Biochemist: Let's start with a phenylalanine. It sits on a helix of ATG10, the ubiquitin-like-conjugating enzyme from Drosophila, and a nanobody of 118 residues is docked over it. Both chains are numbered sequentially from their first residue.
The target, ATG10: MGDLSWNEFLSQAKQFYEISQELGDAWILQEKDSNPPNTFLKISQKIKNQKDLVNVEYHVVYSVSYQVPMLFLQAHRSDGSLLDLDAVWQLFMPETNSEDLYQILTQMDHPVLFRPFMALHPCRTAEVLKQFGEPSKNQVLTFISLYGPKVQLHLQNAYGLATKYT
The starting nanobody: QVQLVESGGGLVRPGGSLRLSCAASGSISFSTLFGWYRQAPGKQRELVARILNEILIEYADSVKGRFTISRDNAKNAVYLQMNSLKPEDTAVYYCNAADIDDPEADYWGQGTQVTVSS

In silico complex, binder last:
């Protein structure tokens, strides 16, 4: 199956975080004091946008309604101002028609923080994950490697080697 | 539309090596999933290896540790390095391209013969 339970997501997010610690990158496993689902993966990076250096914060969050991981983000300019949806579209998808963009990247409520973030639309995520989904493989890692590049989030290639040896 | 052309097949002794190449053209993107499949006479076609990117690579159990798939996006080429070949690897090998975002996009090459015998 391409969908995940909360417990499967949590276990796999923890495994991903352990690999991240071994590789020395900056992923964080964020746990909130609320009832589950209350845990997500977080990382920030700076992306050059014309003359500015934009800070993009990415969250990999479990969606109860879709039963898959989802990728949420917020982006801030160097002056601290938040990029709106049009600016995020220009940053990541400058060649995409605006009519198609709502099907790909749109504003949604964050399932843990309960406030608006930008999110990759989860359409067909379960079907896509099923294509790579032996139960022993980490589907959180698979999700990030499939969908992260759409928003310039690239995992180190060493993540692929780590999963092959575990 | 995607066109796929395989090359590099041939005859080799057990324990030998071959490198298959697949040249791809047409509507190729980072969502294009490339694969190598094989079919021996009288058997069903089976997955050998497939690749989306350097992290998302899958091998059939029978070839793990012996075969390596790789992808060169600049050349739109996919390779299958086959080491420690066995007679059981004898088959026609097919290159496949599918699209993760479009389940109807599924393209096949014409195949290249690999024969492993003494």
């Amino acid at each position: 199956m391409g969908d995940l339970s909360w417990n499967e997501f949590l276990s796999q997010a923890k495994q991903f975080y352990e690999i991240s610690q071994e590789l020395g990158d900056a992923w964080i496993l964020q746990e909130k004091d609320s009832n589950p689902p209350n845990t997500f993966l977080k990382i920030s990076q700076k992306i050059k946008n014309q003359k500015d250096l934009v800070n993009v914060e990415y969250h990999v969050v479990y969606s109860v309604s879709y039963q898959v991981p989802m990728l949420f983000l917020q982006a801030h300019r160097s002056d601290g101002s938040l990029l709106d949806l049009d600016a995020v579209w220009q940053l990541f998808m400058p060649e995409t028609n605006s009519e198609d963009l709502y099907q790909i990247l749109t504003q949604m409520d964050h399932p843990v923080l309960f406030r608006p973030f930008m999110a990759l639309h989860p359409c067909r995520t379960a079907e896509v994950l099923k294509q790579f989904g032996e139960p022993s493989k980490n589907q959180v890692l698979t999700f990030i490697s499939l969908y992260g590049p759409k928003v310039q989030l690239h995992l180190q290639n060493a993540y692929g080697l780590a999963t092959k040896y575990t | 539309q995607v066109q796929l052309v395989e090359s590099g097949g041939g005859l080799v002794r057990p324990g030998g090596s071959l490198r298959l190449s697949c040249a791809a053209s047409g509507s190729i993107s980072f969502s294009t999933l490339f694969g190598w499949y094989r079919q021996a006479p009288g058997k069903q076609r089976e997955l050998v290896a497939r690749i989306l990117n350097e992290i998302l690579i899958e091998y059939a159990d029978s070839v793990k540790g012996r075969f390596t798939i790789s992808r060169d996006n600049a050349k739109n080429a996919v390779y299958l390095q086959m080491n420690s070949l066995k007679p059981e690897d004898t088959a026609v090998y097919y290159c496949n391209a599918a699209d993760i975002d479009d389940p109807e996009a599924d393209y096949w090459g014409q195949g290249t013969q690999v024969t492993v015998s003494s």
That phenylalanine is the target's F132. What meets it at the outset?

Structural biologist: Three greasy binder residues: L33 in CDR1, L56 in CDR2 and I100 in CDR3. Around them, R50 hydrogen-bonds to the backbone of the target's Q131, L52 rests on L146, I55 sits among L141, S145, L155 and G160, and D101 forms a salt bridge with K150. Keep in mind that every structure and every verdict here is computed; nobody has measured an affinity.

Biochemist: Step one pairs two CDR3 swaps, I to Q at position 100 and P to W at position 103. I100 lies against the target's V128 and F132, while P103 has no steady contact. Do they strengthen the binding of the nanobody to ATG10?

Structural biologist: No, predicted binding gets much weaker, and the starting design stays as the working design. The model can't place the altered loop with any confidence, so there are no new contacts to read. Putting a polar side chain where I100 met greasy residues may contribute, but W103 changed too, and the two can't be separated.

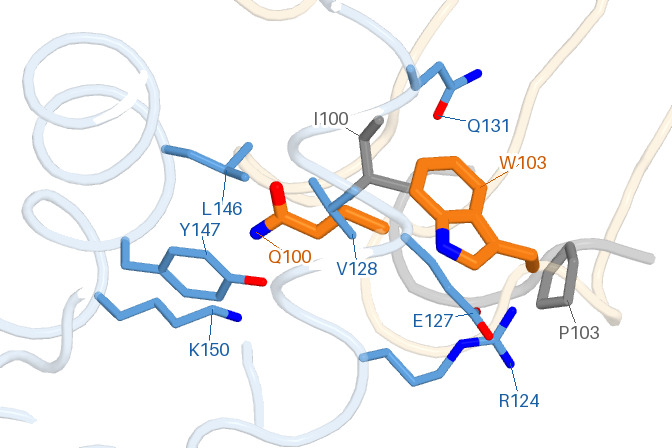
I to Q at position 100 and P to W at position 103, old side chains gray and new ones orange, near the target's R124, E127, V128, Q131, L146, Y147 and K150 in blue. Each close-up shows one of several predicted models, with close polar atoms joined by dashes; the description keeps to bonds found in a majority of the models.

Biochemist: Step two changes L to Y at position 33 and L to A at position 52. L33 covers the target's F132 and L52 covers L146. Should I prioritize this pair when choosing which binders to make?

Structural biologist: Yes, prioritize it; predicted binding rises, and both swaps carry forward. Y33 still covers F132, and A52 now reaches F132 as well, as does R50. One inference is that an aromatic ring and a small neighbor share F132 better than two leucines do, though the pair doesn't show which swap matters more.

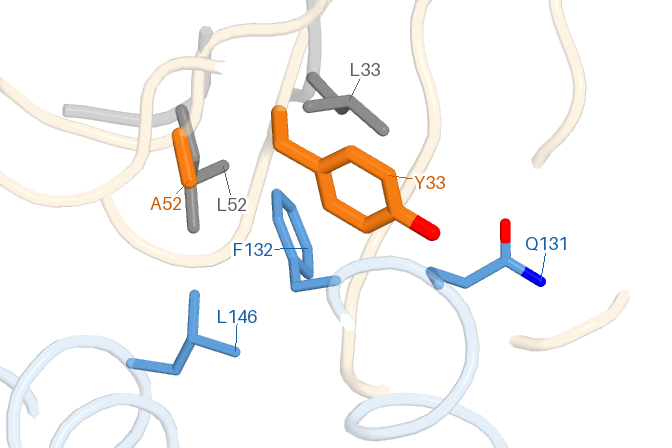
L to Y at position 33 and L to A at position 52, with the target's Q131, F132 and L146.

Biochemist: Step three, on that new working design, swaps A to W at position 52 and I to S at position 55. A52 touches the target's F132, and I55 fills a pocket lined by L141, S145, L155, N157, Y159 and G160. Relative to the working design, is this variant tighter or looser?

Structural biologist: Much looser, by prediction, so neither swap is kept. Again the model finds no placement it trusts. Bulk arrives at 52 just as greasy surface leaves 55, and either could hurt; the step can't say which does.

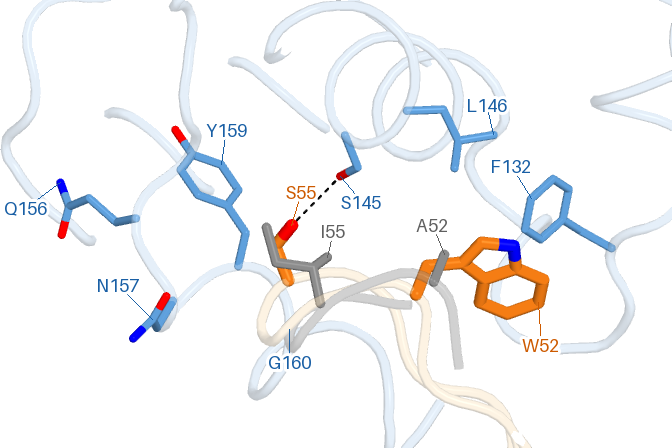
A to W at position 52 and I to S at position 55, with the target's F132, S145, L146, Q156, N157, Y159 and G160.

Biochemist: Step four is a single swap, L to A at position 56 in CDR2. L56 touches the target's F132, T142, S145 and L146. Does trimming it strengthen binding?

Structural biologist: Yes, and by a large margin in the predictions, so A56 joins the working design. It keeps F132 and L146 but gives up T142 and S145. Meanwhile the binder's R50 adds a hydrogen bond to the side chain of Q131, and N53 adds one to the side chain of S145. The smaller residue probably lets its neighbors settle closer to polar groups on the target.

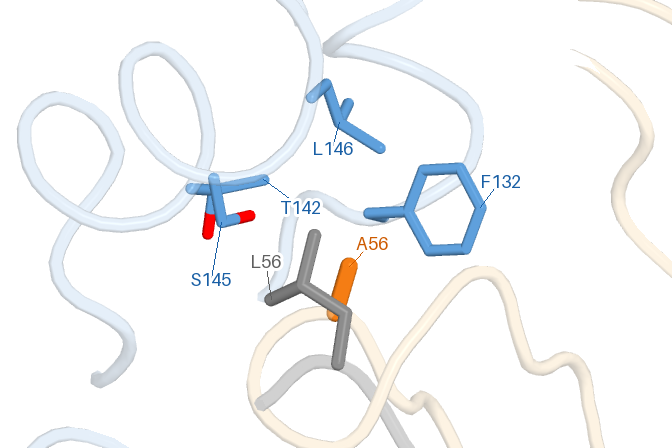
L to A at position 56, with the target's F132, T142, S145 and L146.

Biochemist: Step five tests that arginine with R to Y at position 50. R50 bonds to both the backbone and side chain of the target's Q131 and lies along F132. Should I prioritize the swap?

Structural biologist: No, deprioritize it; predicted binding falls steeply, and R50 stays. Y50 only grazes Q131. The binder's Y33 picks up a hydrogen bond to Q131, but that doesn't rescue the score. Tyrosine lacks arginine's charge and long reach, which probably explains the lost contacts.

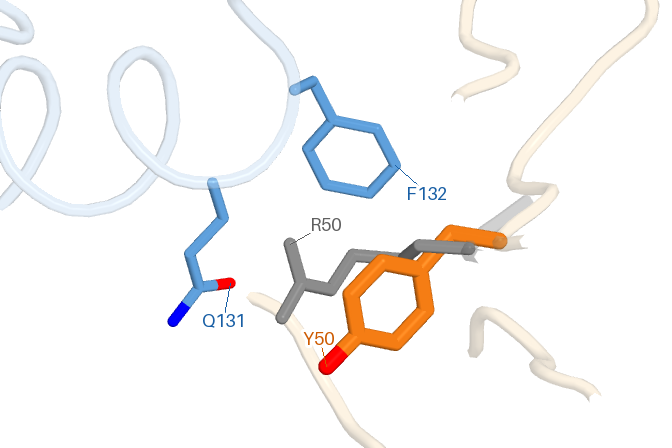
R to Y at position 50, with the target's Q131 and F132.

Biochemist: Step six combines Y to H at position 59 with P to L at position 103. Y59 has no steady contact, and P103 now rests on the target's R124. Tighter or looser than the working design?

Structural biologist: Neither; the predicted affinity is about the same, and the working design stands. H59 still has no steady partner. L103 spreads over R124, E127 and V128, yet the binder's I100 loses its backbone hydrogen bond to R124. Those changes may offset each other.

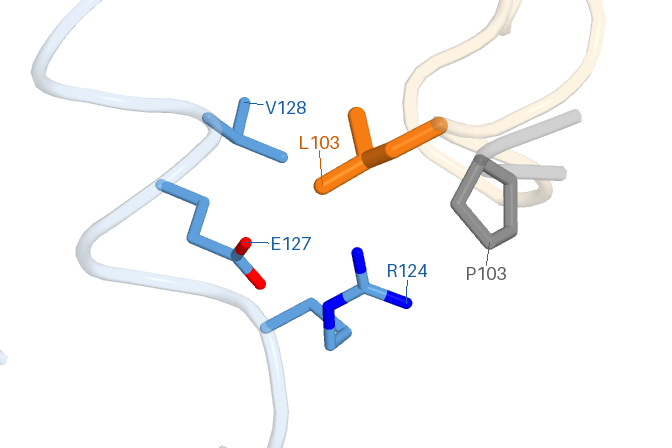
P to L at position 103, with the target's R124, E127 and V128.

Biochemist: Step seven takes I to V at position 55 and D to N at position 99. I55 sits against the target's L141, S145, L155 and Y159, and D99 lightly brushes R124. Does this strengthen binding?

Structural biologist: No, predicted binding stays about the same, and neither swap is adopted. V55 keeps L141, S145 and Y159 but loses L155, and N99 brushes R124 just as before. Valine is still greasy and only slightly smaller, which likely explains the tolerance.

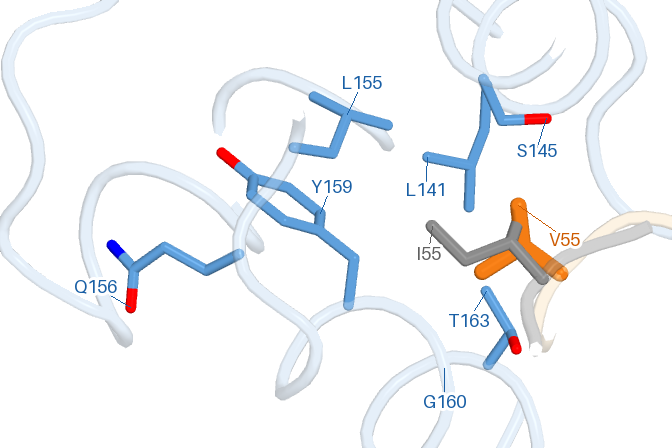
I to V at position 55, with the target's L141, S145, L155, Q156, Y159, G160 and T163.

Biochemist: Step eight returns to position 50 with R to Q, alongside A to P at position 52. R50 still holds the target's Q131 and F132, and A52 touches F132. Should I prioritize the pair?

Structural biologist: No, put it low on the list; binding is predicted to fall a long way, and both old residues stay. Q50 keeps F132 but loses both hydrogen bonds to Q131. P52 reaches F132 and L146, while the binder's A56 loses its hold on those same two. Losing arginine's reach is a likely factor, as with tyrosine, but proline's share is unknown.

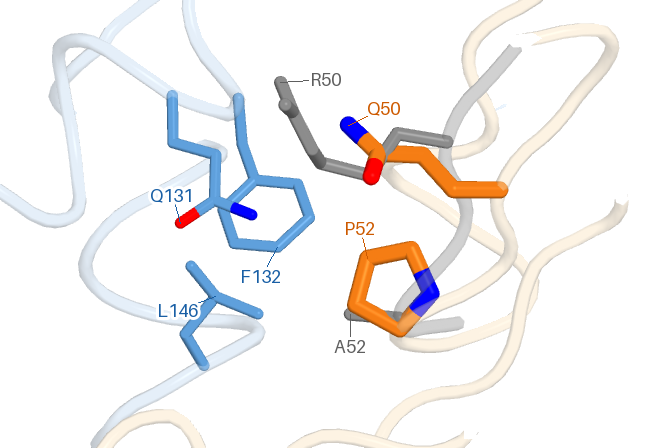
R to Q at position 50 and A to P at position 52, with the target's Q131, F132 and L146.

Biochemist: Step nine offers I to L at position 55 with D to N at position 102. I55 has the same pocket as before, and D102 makes only slight contact with the target's R124. Tighter or looser?

Structural biologist: Neither, as far as the model can tell, so the working design is unchanged. L55 keeps the pocket and adds N157, and N102 makes the same slight contact. Leucine matches isoleucine in size and greasiness, which fits a neutral result.

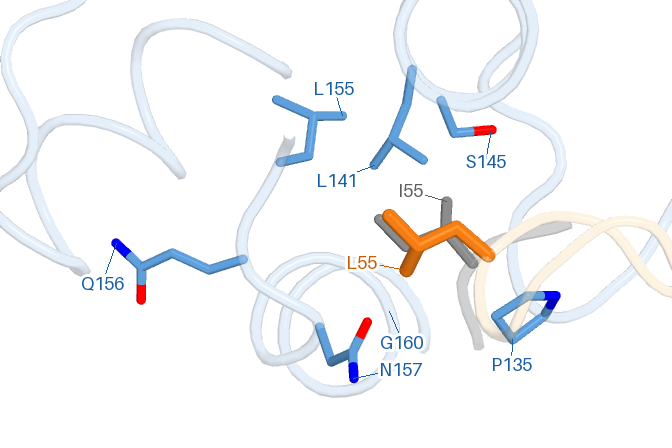
I to L at position 55, with the target's P135, L141, S145, L155, Q156, N157 and G160.

Biochemist: Step ten swaps I to L at both position 51 and position 57. I51 just grazes the target's F132, and I57 makes a backbone hydrogen bond to K137. Does the pair strengthen binding?

Structural biologist: No, predicted binding gets much weaker, and both isoleucines stay. The nanobody shifts on the target. L57 now lies on L141 and T142, L51 has no steady contact, and the binder's R50 loses its hydrogen bonds to Q131. Even a change of side-chain shape may disturb this loop, though the step can't say which leucine is responsible.

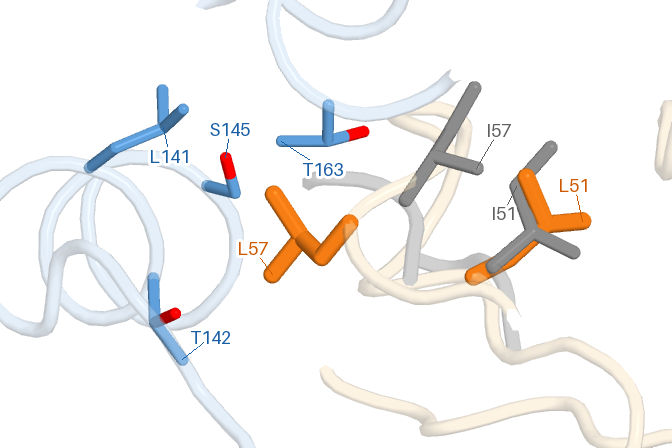
I to L at positions 51 and 57, with the old binder laid onto the new pose and the target's L141, T142, S145 and T163.

Biochemist: Step eleven moves to CDR3, with D to F at position 101. D101 has its salt bridge to the target's K150. Should I prioritize a swap that removes it?

Structural biologist: Yes, prioritize it; binding is predicted to rise, and F101 enters the working design. The ring lies against I104, Y147 and the side chain of K150. Broad aromatic contact seems to be worth more here than one salt bridge.

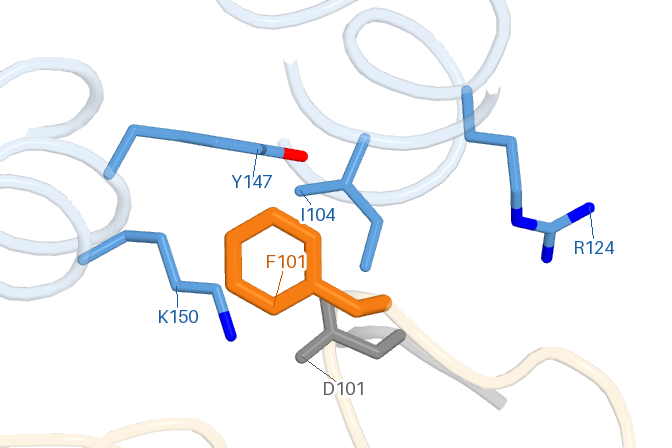
D to F at position 101, with the target's I104, R124, Y147 and K150.

Biochemist: Step twelve is E to N at position 58. E58 touches the target's E134, and the two carry like charges. Is the variant tighter or looser than the working design?

Structural biologist: Neither; the predicted affinity is about level, and E58 remains. N58 hydrogen-bonds to the backbone of Q131. Removing the repulsion and gaining that bond looks helpful on paper, but the contacts don't explain why the score hardly moves.

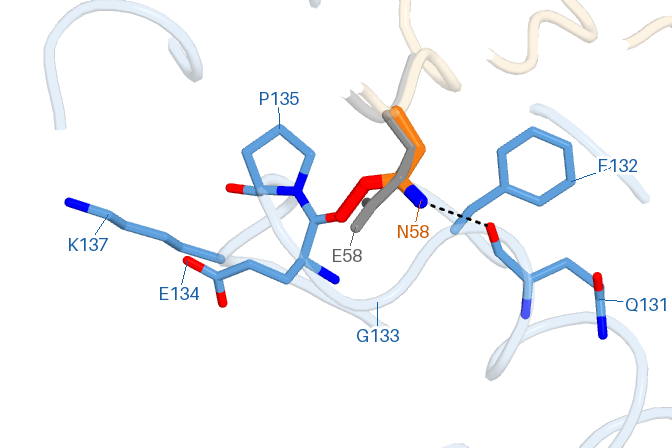
E to N at position 58, with the target's Q131, F132, G133, E134, P135 and K137.

Biochemist: Step thirteen is E to D at position 104, where E104 has no steady contact with the target. Does it strengthen binding?

Structural biologist: No, the prediction stays about the same, and E104 is retained. D104 has no steady contact either. The charge is kept and nothing at the interface depends on it, so a flat result is unsurprising.

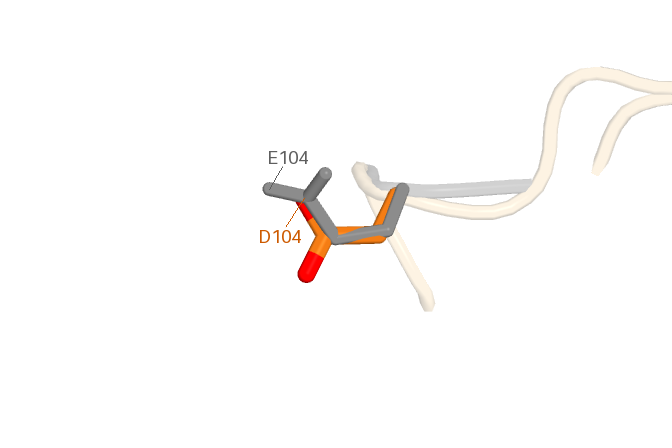
E to D at position 104, where no target residue is close enough to be drawn.

Biochemist: Step fourteen goes back to position 58 with E to S. The old residue is still E58, beside the target's E134. Should I prioritize serine?

Structural biologist: There's no particular reason to; predicted binding is essentially unchanged, and E58 stays. S58 bonds to the backbone of Q131, as asparagine did. Two small polar residues give the same answer, so relieving the charge clash doesn't seem to be enough by itself.

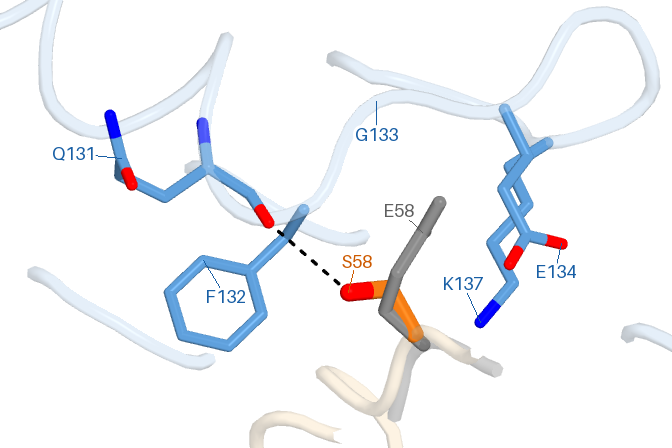
E to S at position 58, with the target's Q131, F132, G133, E134 and K137.

Biochemist: Step fifteen is I to M at position 100. I100 lies against the target's L146 and Y147. Tighter or looser?

Structural biologist: Looser, by a plain margin in the predictions, so I100 stays. M100 keeps L146 and Y147 and even gains a backbone hydrogen bond to R124. The contacts don't account for the loss; methionine's greater flexibility is one possible cost.

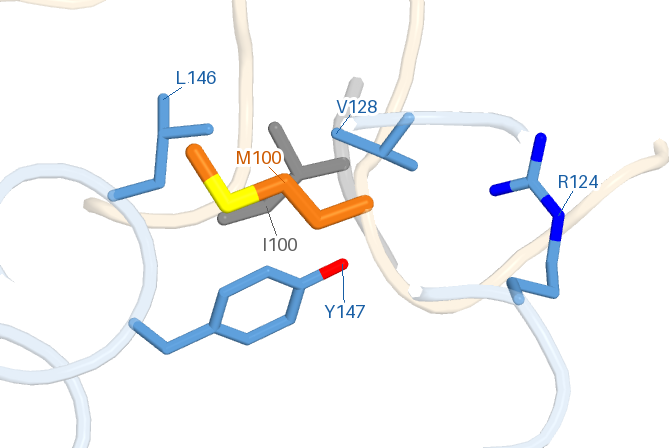
I to M at position 100, with the target's R124, V128, L146 and Y147.

Biochemist: Step sixteen is F to S at position 30 in CDR1. F30 rests on the target's P149 and K150. Does the swap strengthen binding?

Structural biologist: No, the model calls it about even, and F30 stays. S30 makes only light contact with P149 and K150. Losing most of a ring's contact at so little cost suggests that this edge contributes little.

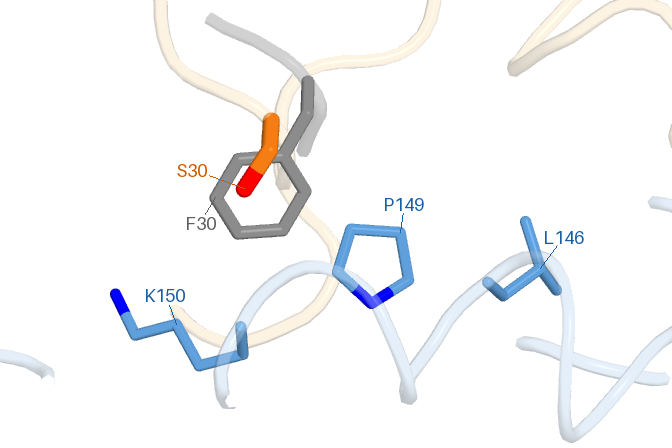
F to S at position 30, with the target's L146, P149 and K150.

Biochemist: Step seventeen pairs N to L at position 53 with P to E at position 103. N53 hydrogen-bonds to both the backbone and side chain of the target's S145, and P103 rests on R124. Should I prioritize them?

Structural biologist: No, deprioritize them; a large drop in binding is predicted, and neither is kept. L53 moves onto P149 and loses both bonds to S145, while E103 still rests on R124. Leucine can't replace asparagine's hydrogen bonds, a likely part of the loss, but E103 may matter too.

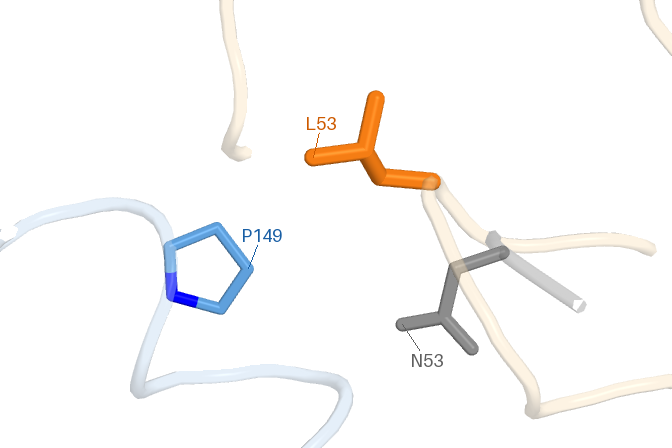
N to L at position 53, with the old binder laid onto the new pose and the target's P149.

Biochemist: Step eighteen joins F to I at position 30 and E to L at position 58. F30 has the target's P149 and K150, and E58 has E134. Tighter or looser than the working design?

Structural biologist: Tighter, the model predicts, and both swaps are carried forward. I30 keeps P149 and K150, while L58 covers F132 and E134. The binder's F101 also reaches L120, though N53 loses its bond to the side chain of S145. Since N and S at 58 were neutral, L58's greasy contact with F132 is a plausible source of the gain, but I30 was never tested alone.

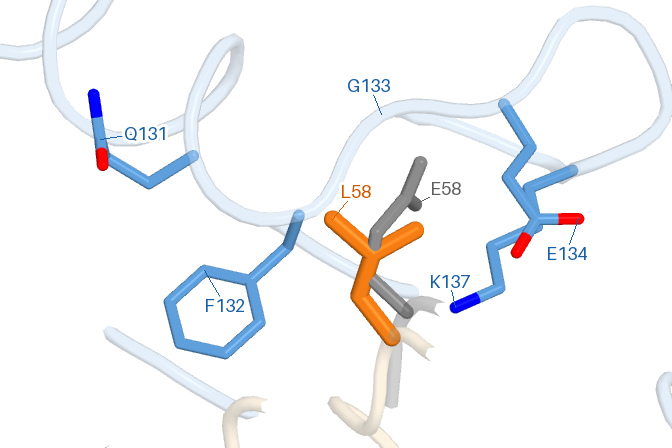
E to L at position 58, with the target's Q131, F132, G133, E134 and K137.

Biochemist: So which design finishes as the overall best?

Structural biologist: This last one, which carries Y33, A52, A56, F101, I30 and L58. It is predicted to bind far better than the starting nanobody, with a confidently modelled interface.
The final nanobody: QVQLVESGGGLVRPGGSLRLSCAASGSISISTYFGWYRQAPGKQRELVARIANEIAILYADSVKGRFTISRDNAKNAVYLQMNSLKPEDTAVYYCNAADIFDPEADYWGQGTQVTVSS

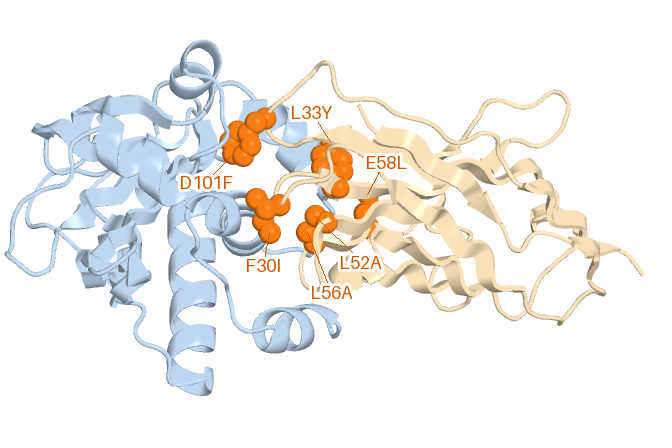
The whole final complex, target in pale blue and binder in pale orange, with the side chains that differ from the start as orange spheres.

Biochemist: What, then, does ATG10 want from a binder at this site?

Structural biologist: The predictions favor close cover over F132, with an aromatic residue at 33 and small ones at 52 and 56. Only the alanine at 56 was tested alone; the case for Y33 and A52 rests on their joint gain. Beside them, position 50 needs arginine's reach to Q131: tyrosine alone cost a great deal, and glutamine fell in a pair.

Biochemist: And the greasy positions?

Structural biologist: Position 55 accepts isoleucine, valine or leucine against L141 and its neighbors; serine there appeared only in a losing pair. Position 100 favors isoleucine, since even methionine lost ground. An aromatic at 101 suits I104, Y147 and K150. Leucine at 58 looks promising, with its share of the credit unsettled.

Biochemist: What should a designer avoid?

Structural biologist: Avoid giving up arginine at 50, and be wary of bulk or proline at 52. Replacing asparagine at 53, or the isoleucines at 51 and 57, also looks risky, though those losses came in pairs. Positions 30 and 104 tolerate change, and 59, 99 and 102 seem to as well, so they are poor places to look for large gains. All of this is what the model favors, and only an experiment can show whether any of these nanobodies binds.